Student: The target is a DUF924 domain-containing protein from Pseudomonadota.

Target sequence: MSEPEQVLSFWLDEVGQNGWYNSSDALDQKIRDQFGEMWTQAMDGRYGLWLTYPSGVLAYILLLDQFPRNMFRDTGQAFASDRVALAAAKQAIARGWDLKIDEPARQFFYLPLMHSESQEDQDHCVRLMKERLPETGAGSLLHARVHREVIRQFGRFPYRNEALSRHTTEREQAYLGAGGYGLTLREFQAQAA

Starting binder sequence: MWPAAFLDAAVRRQLQRDLGPDPVGLRQMAASERVLRRRRALGLSSWRRYFLRRGDRRARLDR

All structures and outcomes here are predicted by a model rather than measured, and real binding may differ.

The first variant has L15S, A31L and R48K. Binder L15 rests against target Y181 and L185, A31 grazes target E135 and T136, and R48 forms a salt bridge with target E5. How does it fare?

Tutor: It is far inferior by the score, so the starting design remains the template, the one we build on. The model cannot place the variant reliably. Serine probably gives up useful hydrophobic contact, though the other substitutions may share the blame.

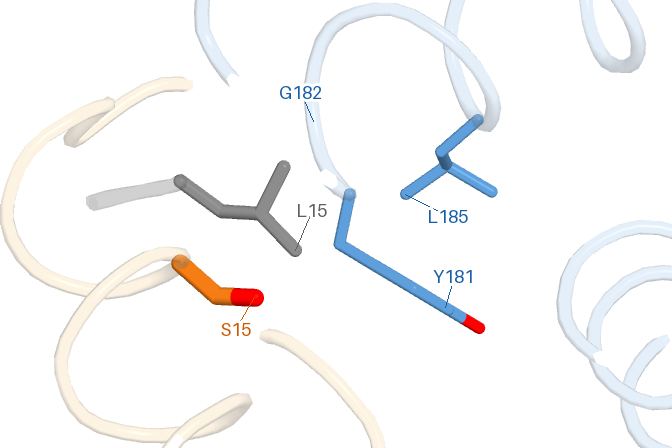
Binder L15S near target Y181, G182 and L185, with the old side chain gray, the new one orange and target residues blue. Dashes in these pictures mark polar contacts in a single prediction; the discussion ignores those that don't recur across predictions.

Student: What about L7A, V11L and R13K? Binder L7 touches target H143 and Y181, V11 meets target Y159 and Y181, and R13 pairs with target D74.

Tutor: This variant underperforms in silico, and its position on the target is uncertain. Shrinking one side chain beside target Y181 while enlarging another may spoil the fit around that ring.

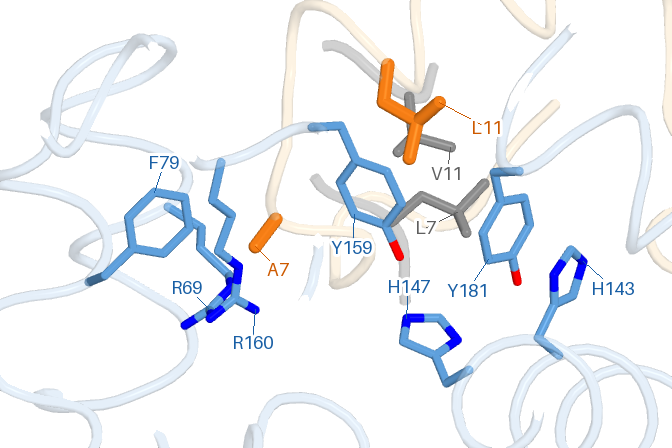
Binder L7A and V11L, overlaid on the template's pose, near target H143, Y159 and Y181.

Student: Suppose we combine L7E with R39Q. Binder L7 lies against target H143 and Y181, while R39, in the second helix, makes a salt bridge with target D102.

Tutor: The result is inferior by the score, with no dependable pose. Glutamate brings charge to a spot that seems to suit leucine, and neutral glutamate cannot keep a salt bridge. Either could be costly.

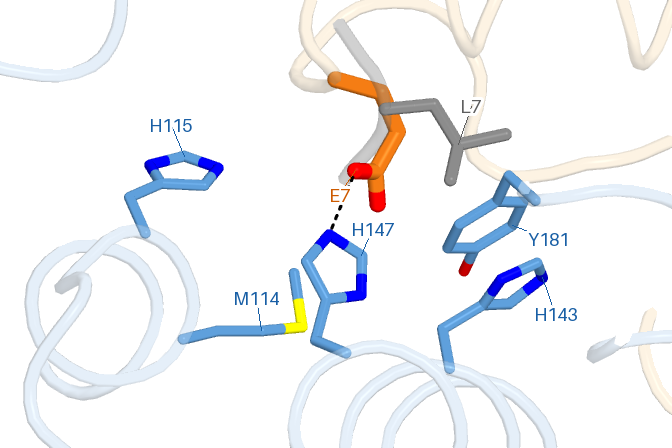
Binder L7E near target H143, H147 and Y181.

Student: And V35I with A59F? Binder V35, in the second helix, touches target E135 and T136. A59, in the third, has no lasting target contact.

Tutor: The score is about unchanged, and the template stays. Isoleucine meets the same target residues as valine, and F59 finds no steady partner, so the added bulk appears to offer little.

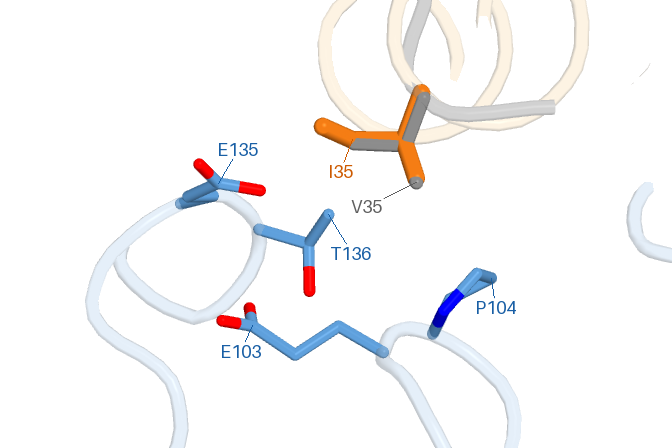
Binder V35I near target P104, E135 and T136.

Student: What happens with P3W and V35N? Binder P3, in the N-terminal loop, leans on target Y21, and V35 sits against target E135 and T136.

Tutor: The pair underperforms in silico. Binder N35 hydrogen-bonds to target E135, and W3 makes a backbone hydrogen bond with target Y21. However, binder A4 loses its own backbone bond to that tyrosine, W2 moves from target L185 to Y21, and A5 shifts its packing from target Y21 to W20. The large ring may rearrange the loop unfavorably, although its effect is not isolated.

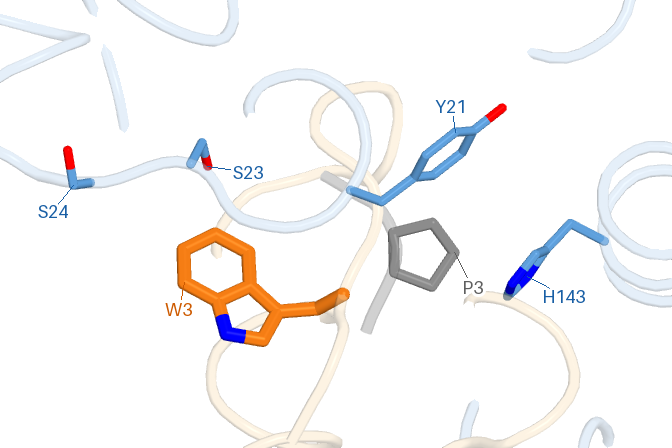
Binder P3W near target Y21, S23 and H143.

Student: Consider R12Q, R39M and R48E. Binder R12 hydrogen-bonds to target S23 but lies near the similarly charged target R73. Binder R39 and R48 form salt bridges with target D102 and E5, respectively.

Tutor: By the score, this is inferior. Q12 keeps the bond to target S23 without the repulsion, but M39 only brushes target D102 and E103, and E48 has no stable contact. Binder A4 and A5 also lose contacts with target Y21. The missing salt bridges plausibly outweigh any relief at position 12.

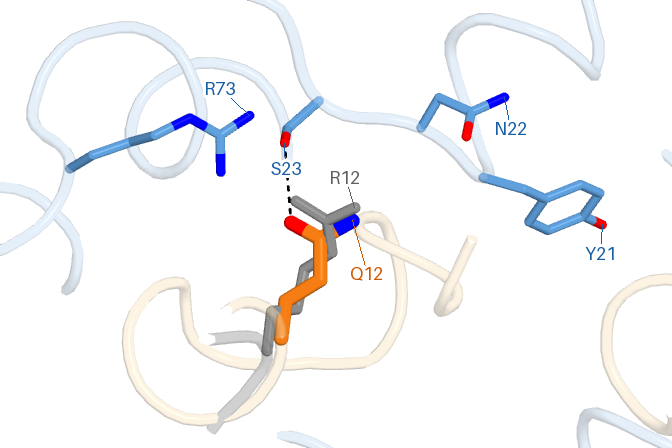
Binder R12Q near target S23 and R73.

Student: How about M1T, A9N and A59W? Binder M1 touches target N22, A9 in the first helix touches target R73, and A59 has no regular partner.

Tutor: They come out roughly level with the template, which is kept. T1 hydrogen-bonds to target N22 and the Y21 backbone, N9 bonds to target R73 and D74, and W59 stays unengaged. The new hydrogen bonds may merely replace bonds to water.

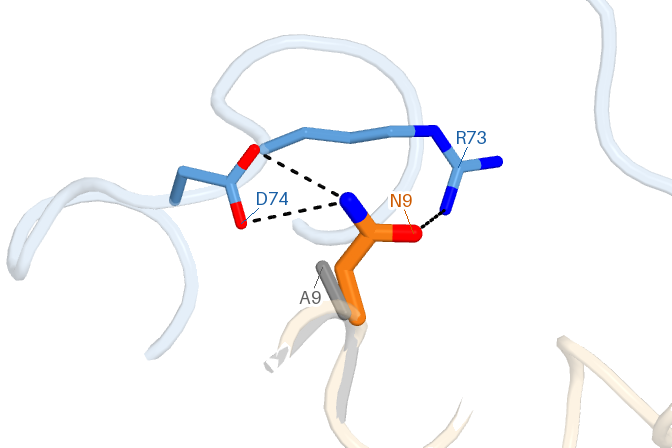
Binder A9N beside target R73 and D74.

Student: Next are A5P, L15I and R39T. The backbone of binder A5 hydrogen-bonds to target W20 and H115, and the residue lies against target Y21. L15 contacts target Y181 and L185, and R39 pairs with target D102.

Tutor: In silico the variant underperforms, and no trustworthy pose emerges. Proline lacks an amide hydrogen and restricts the backbone, so it may disrupt the loop's hydrogen bonding. The reshaped side chain at 15 and the lost charge at 39 could also contribute.

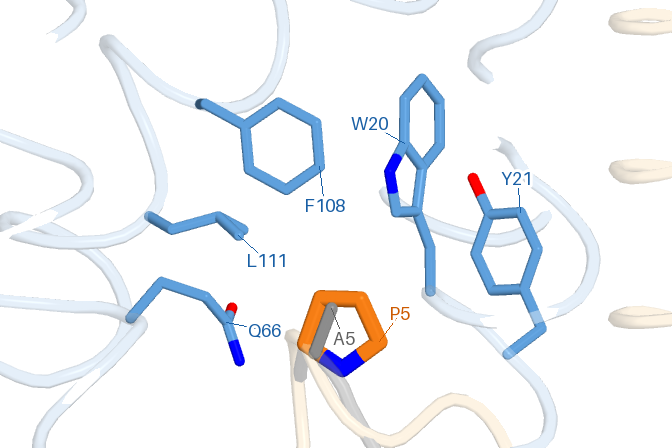
Binder A5P near target W20, Y21, F108 and L111.

Student: What if A5P comes with P3D instead? Both original binder residues touch target Y21, and A5 has those backbone bonds to target W20 and H115.

Tutor: That is also inferior by the score, again without a reliable placement. The shared proline looks more suspect now, but neither variant tests it alone.

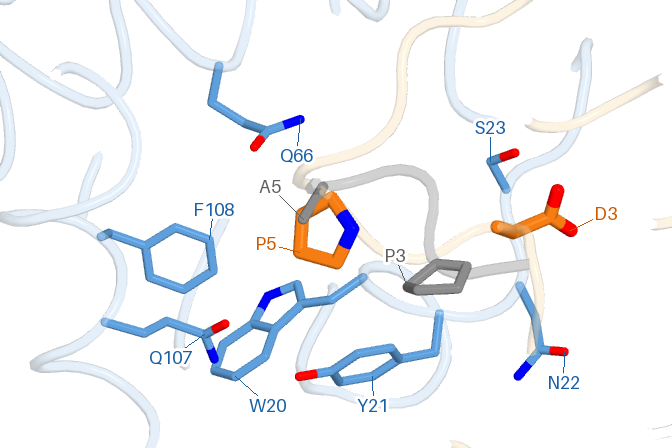
Binder A5P and P3D near target W20, Y21 and N22.

Student: Take A4L, L19F and L36M. Binder A4 shares a backbone hydrogen bond with target Y21, L19 meets target R186, and L36 rests on target P104.

Tutor: This combination underperforms in silico. F19 and M36 keep the same partners. L4 reaches target S23 and R73 but loses the backbone bond, and binder A5 and F6 stop packing against target Y21. A larger residue at 4 may pull the loop away from that tyrosine.

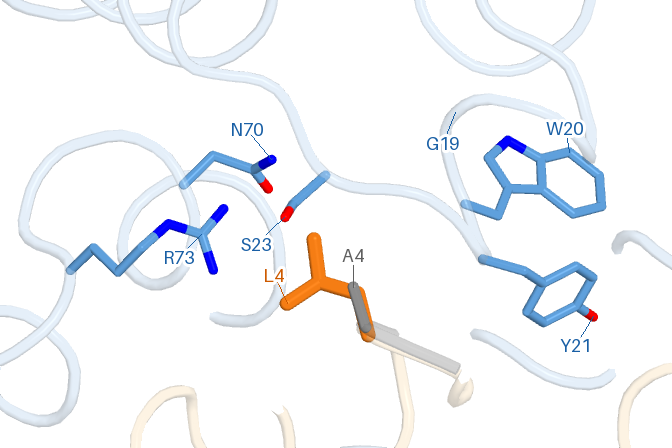
Binder A4L near target Y21, S23 and R73.

Student: What do R13Q and S46E do? Binder R13 has the salt bridge to target D74, and S46, in a loop, makes glancing contact with target D13.

Tutor: They give a design that is inferior by the score, with a pose too uncertain to read. Glutamine removes a positive charge beside one target aspartate, and glutamate adds a negative charge near another, so poorer charge matching is a reasonable guess.

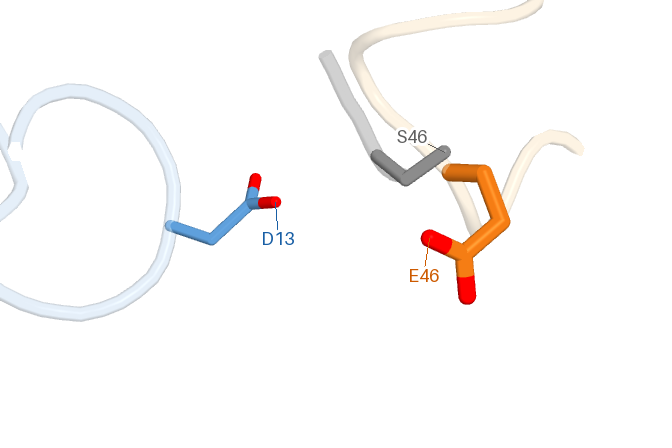
Binder S46E beside target D13.

Student: And D18P with E33D? Binder D18, in the first helix, just reaches target G179, while E33, in the second, hydrogen-bonds to target Q17.

Tutor: The variant underperforms by a wide margin in silico, and the model is unsure where it sits. Proline could distort the end of the first helix, and the shorter aspartate might not reach target Q17. The two effects cannot be separated.

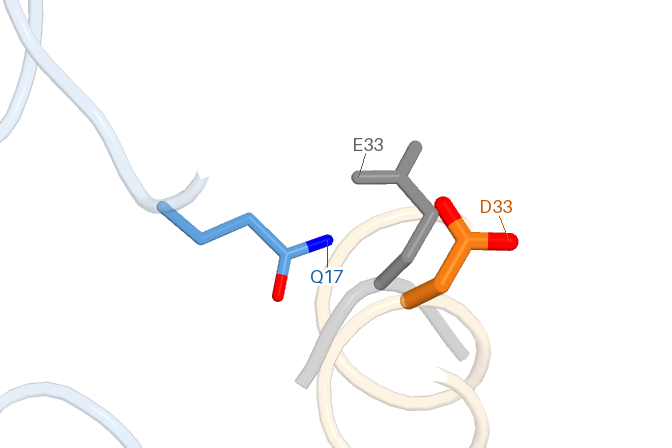
Binder E33D beside target Q17.

Student: How does R13K fare with A59F? Binder R13 pairs with target D74, and A59 has no consistent contact.

Tutor: It scores about the same, so the template is retained. Lysine preserves the salt bridge, suggesting that either positive side chain serves. Elsewhere, binder A5 gains a backbone bond to target Q66, and R53 reaches target L99 and K100, without evident benefit. This also makes L7A or V11L the likelier problem in the earlier variant containing R13K.

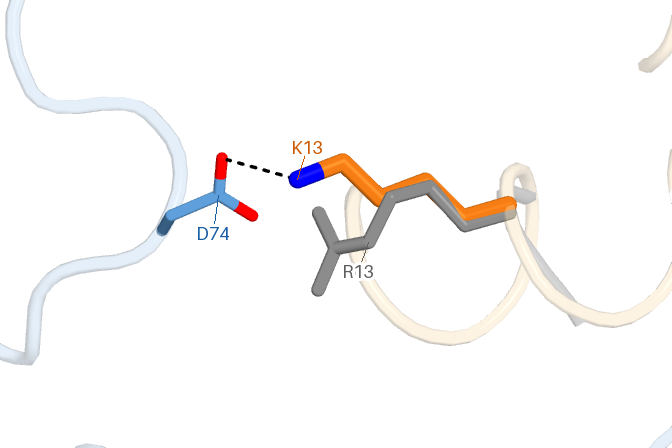
Binder R13K beside target D74.

Student: What about A5I, F6W and V24A? Binder A5 touches target Y21 and bonds through its backbone to target W20 and H115. F6 sits among target Y21, L111, M114, S140 and H143, with backbone bonds to target H115 and H147. V24, in the second helix, meets target L142.

Tutor: This variant is far superior by the score and becomes the template. I5 keeps its backbone bonds and now fits against target W20, Y21, Q66, F108 and L111. W6 retains most of phenylalanine's neighbors, gives up target L111 and H115, reaches target G139 and hydrogen-bonds to target Q107. A24 touches target G139 and L142.

Binder D22 and Q28 also gain hydrogen bonds to target H143 and Q107, respectively, while L15 leaves target Y181 and L19 leaves target R186. Isoleucine probably fills a largely hydrophobic pocket that alanine leaves empty, and tryptophan offers both a broad ring and a hydrogen-bond donor. The smaller residue at 24 may let its helix settle closer. The credit belongs to the set as a whole.

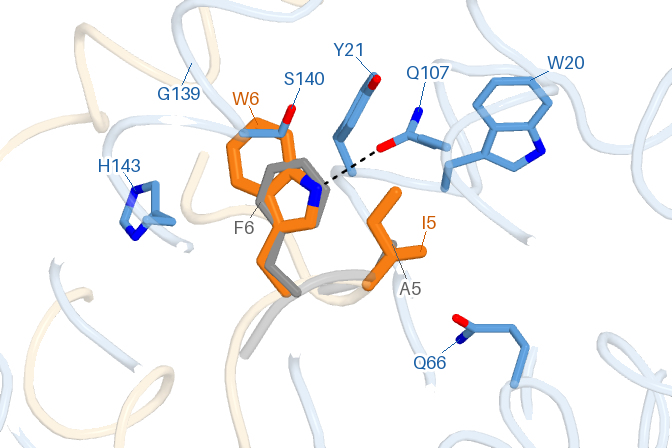
Binder F6W and A5I near target W20, Y21, Q107 and H143.

Student: On that template, what about I5F and S46G? Binder I5 contacts target W20, Y21, Q66, F108 and L111, with backbone bonds to target W20 and H115. S46 skims target D13.

Tutor: It outperforms the template in silico, and both substitutions are carried forward. F5 keeps the backbone bond to target W20 and nestles among target W20, Y21, Q107, F108 and L111, though the contacts with target Q66 and H115 go. G46 still only grazes target D13.

Nearby, binder R12 bonds to the backbone of target Y21 and is no longer close to target R73. Binder Q14 bonds to the backbone of target G179, L15 regains target Y181, and L7 loses target H143. Phenylalanine plausibly suits this aromatic pocket, but glycine's flexibility may contribute too.

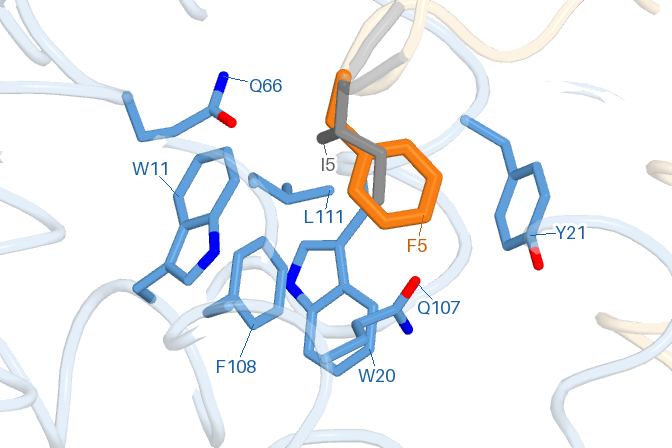
Binder I5F near target W20, Y21, Q107, F108 and L111.

Student: Which design is best overall?

Tutor: That one, which differs from the start by A5F, F6W, V24A and S46G. It is far superior to the starting design by the score, and its interface is predicted with confidence.

Final binder sequence: MWPAFWLDAAVRRQLQRDLGPDPAGLRQMAASERVLRRRRALGLSGWRRYFLRRGDRRARLDR

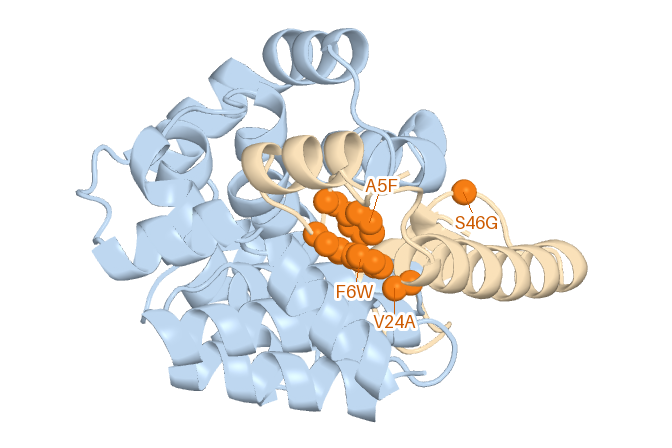
The whole final complex, with the target pale blue, the binder pale orange and the side chains that differ from the start shown as orange spheres.

Student: So what does this target want from a binder?

Tutor: The predictions favor large hydrophobic side chains at binder positions 5 and 6. Position 5 takes isoleucine or, in the best design, phenylalanine against target W20, Y21, F108 and L111. Tryptophan at 6 lies against target Y21, M114 and H143 and bonds to target Q107. These arrive alongside small residues at 24 and 46, so their individual contributions remain inferred.

Around them, the predictions favor keeping binder P3 and A4 against target Y21, and the aliphatic L7, V11 and L15 around target Y181. They also favor positive charges at binder 13, 39 and 48, facing target D74, D102 and E5. Lysine is tolerated at 13, as is isoleucine at 35.

Judging from substitutions made in combination, they disfavor proline at binder 5 or 18, bulk at 3 or 4, small or polar replacements at 7 or 15, a shorter acid at 33, and acidic residues facing target E5 or D13. Extra hydrogen bonds from binder 1 and 9, or an aromatic ring at 59, bring no apparent gain in predicted binding.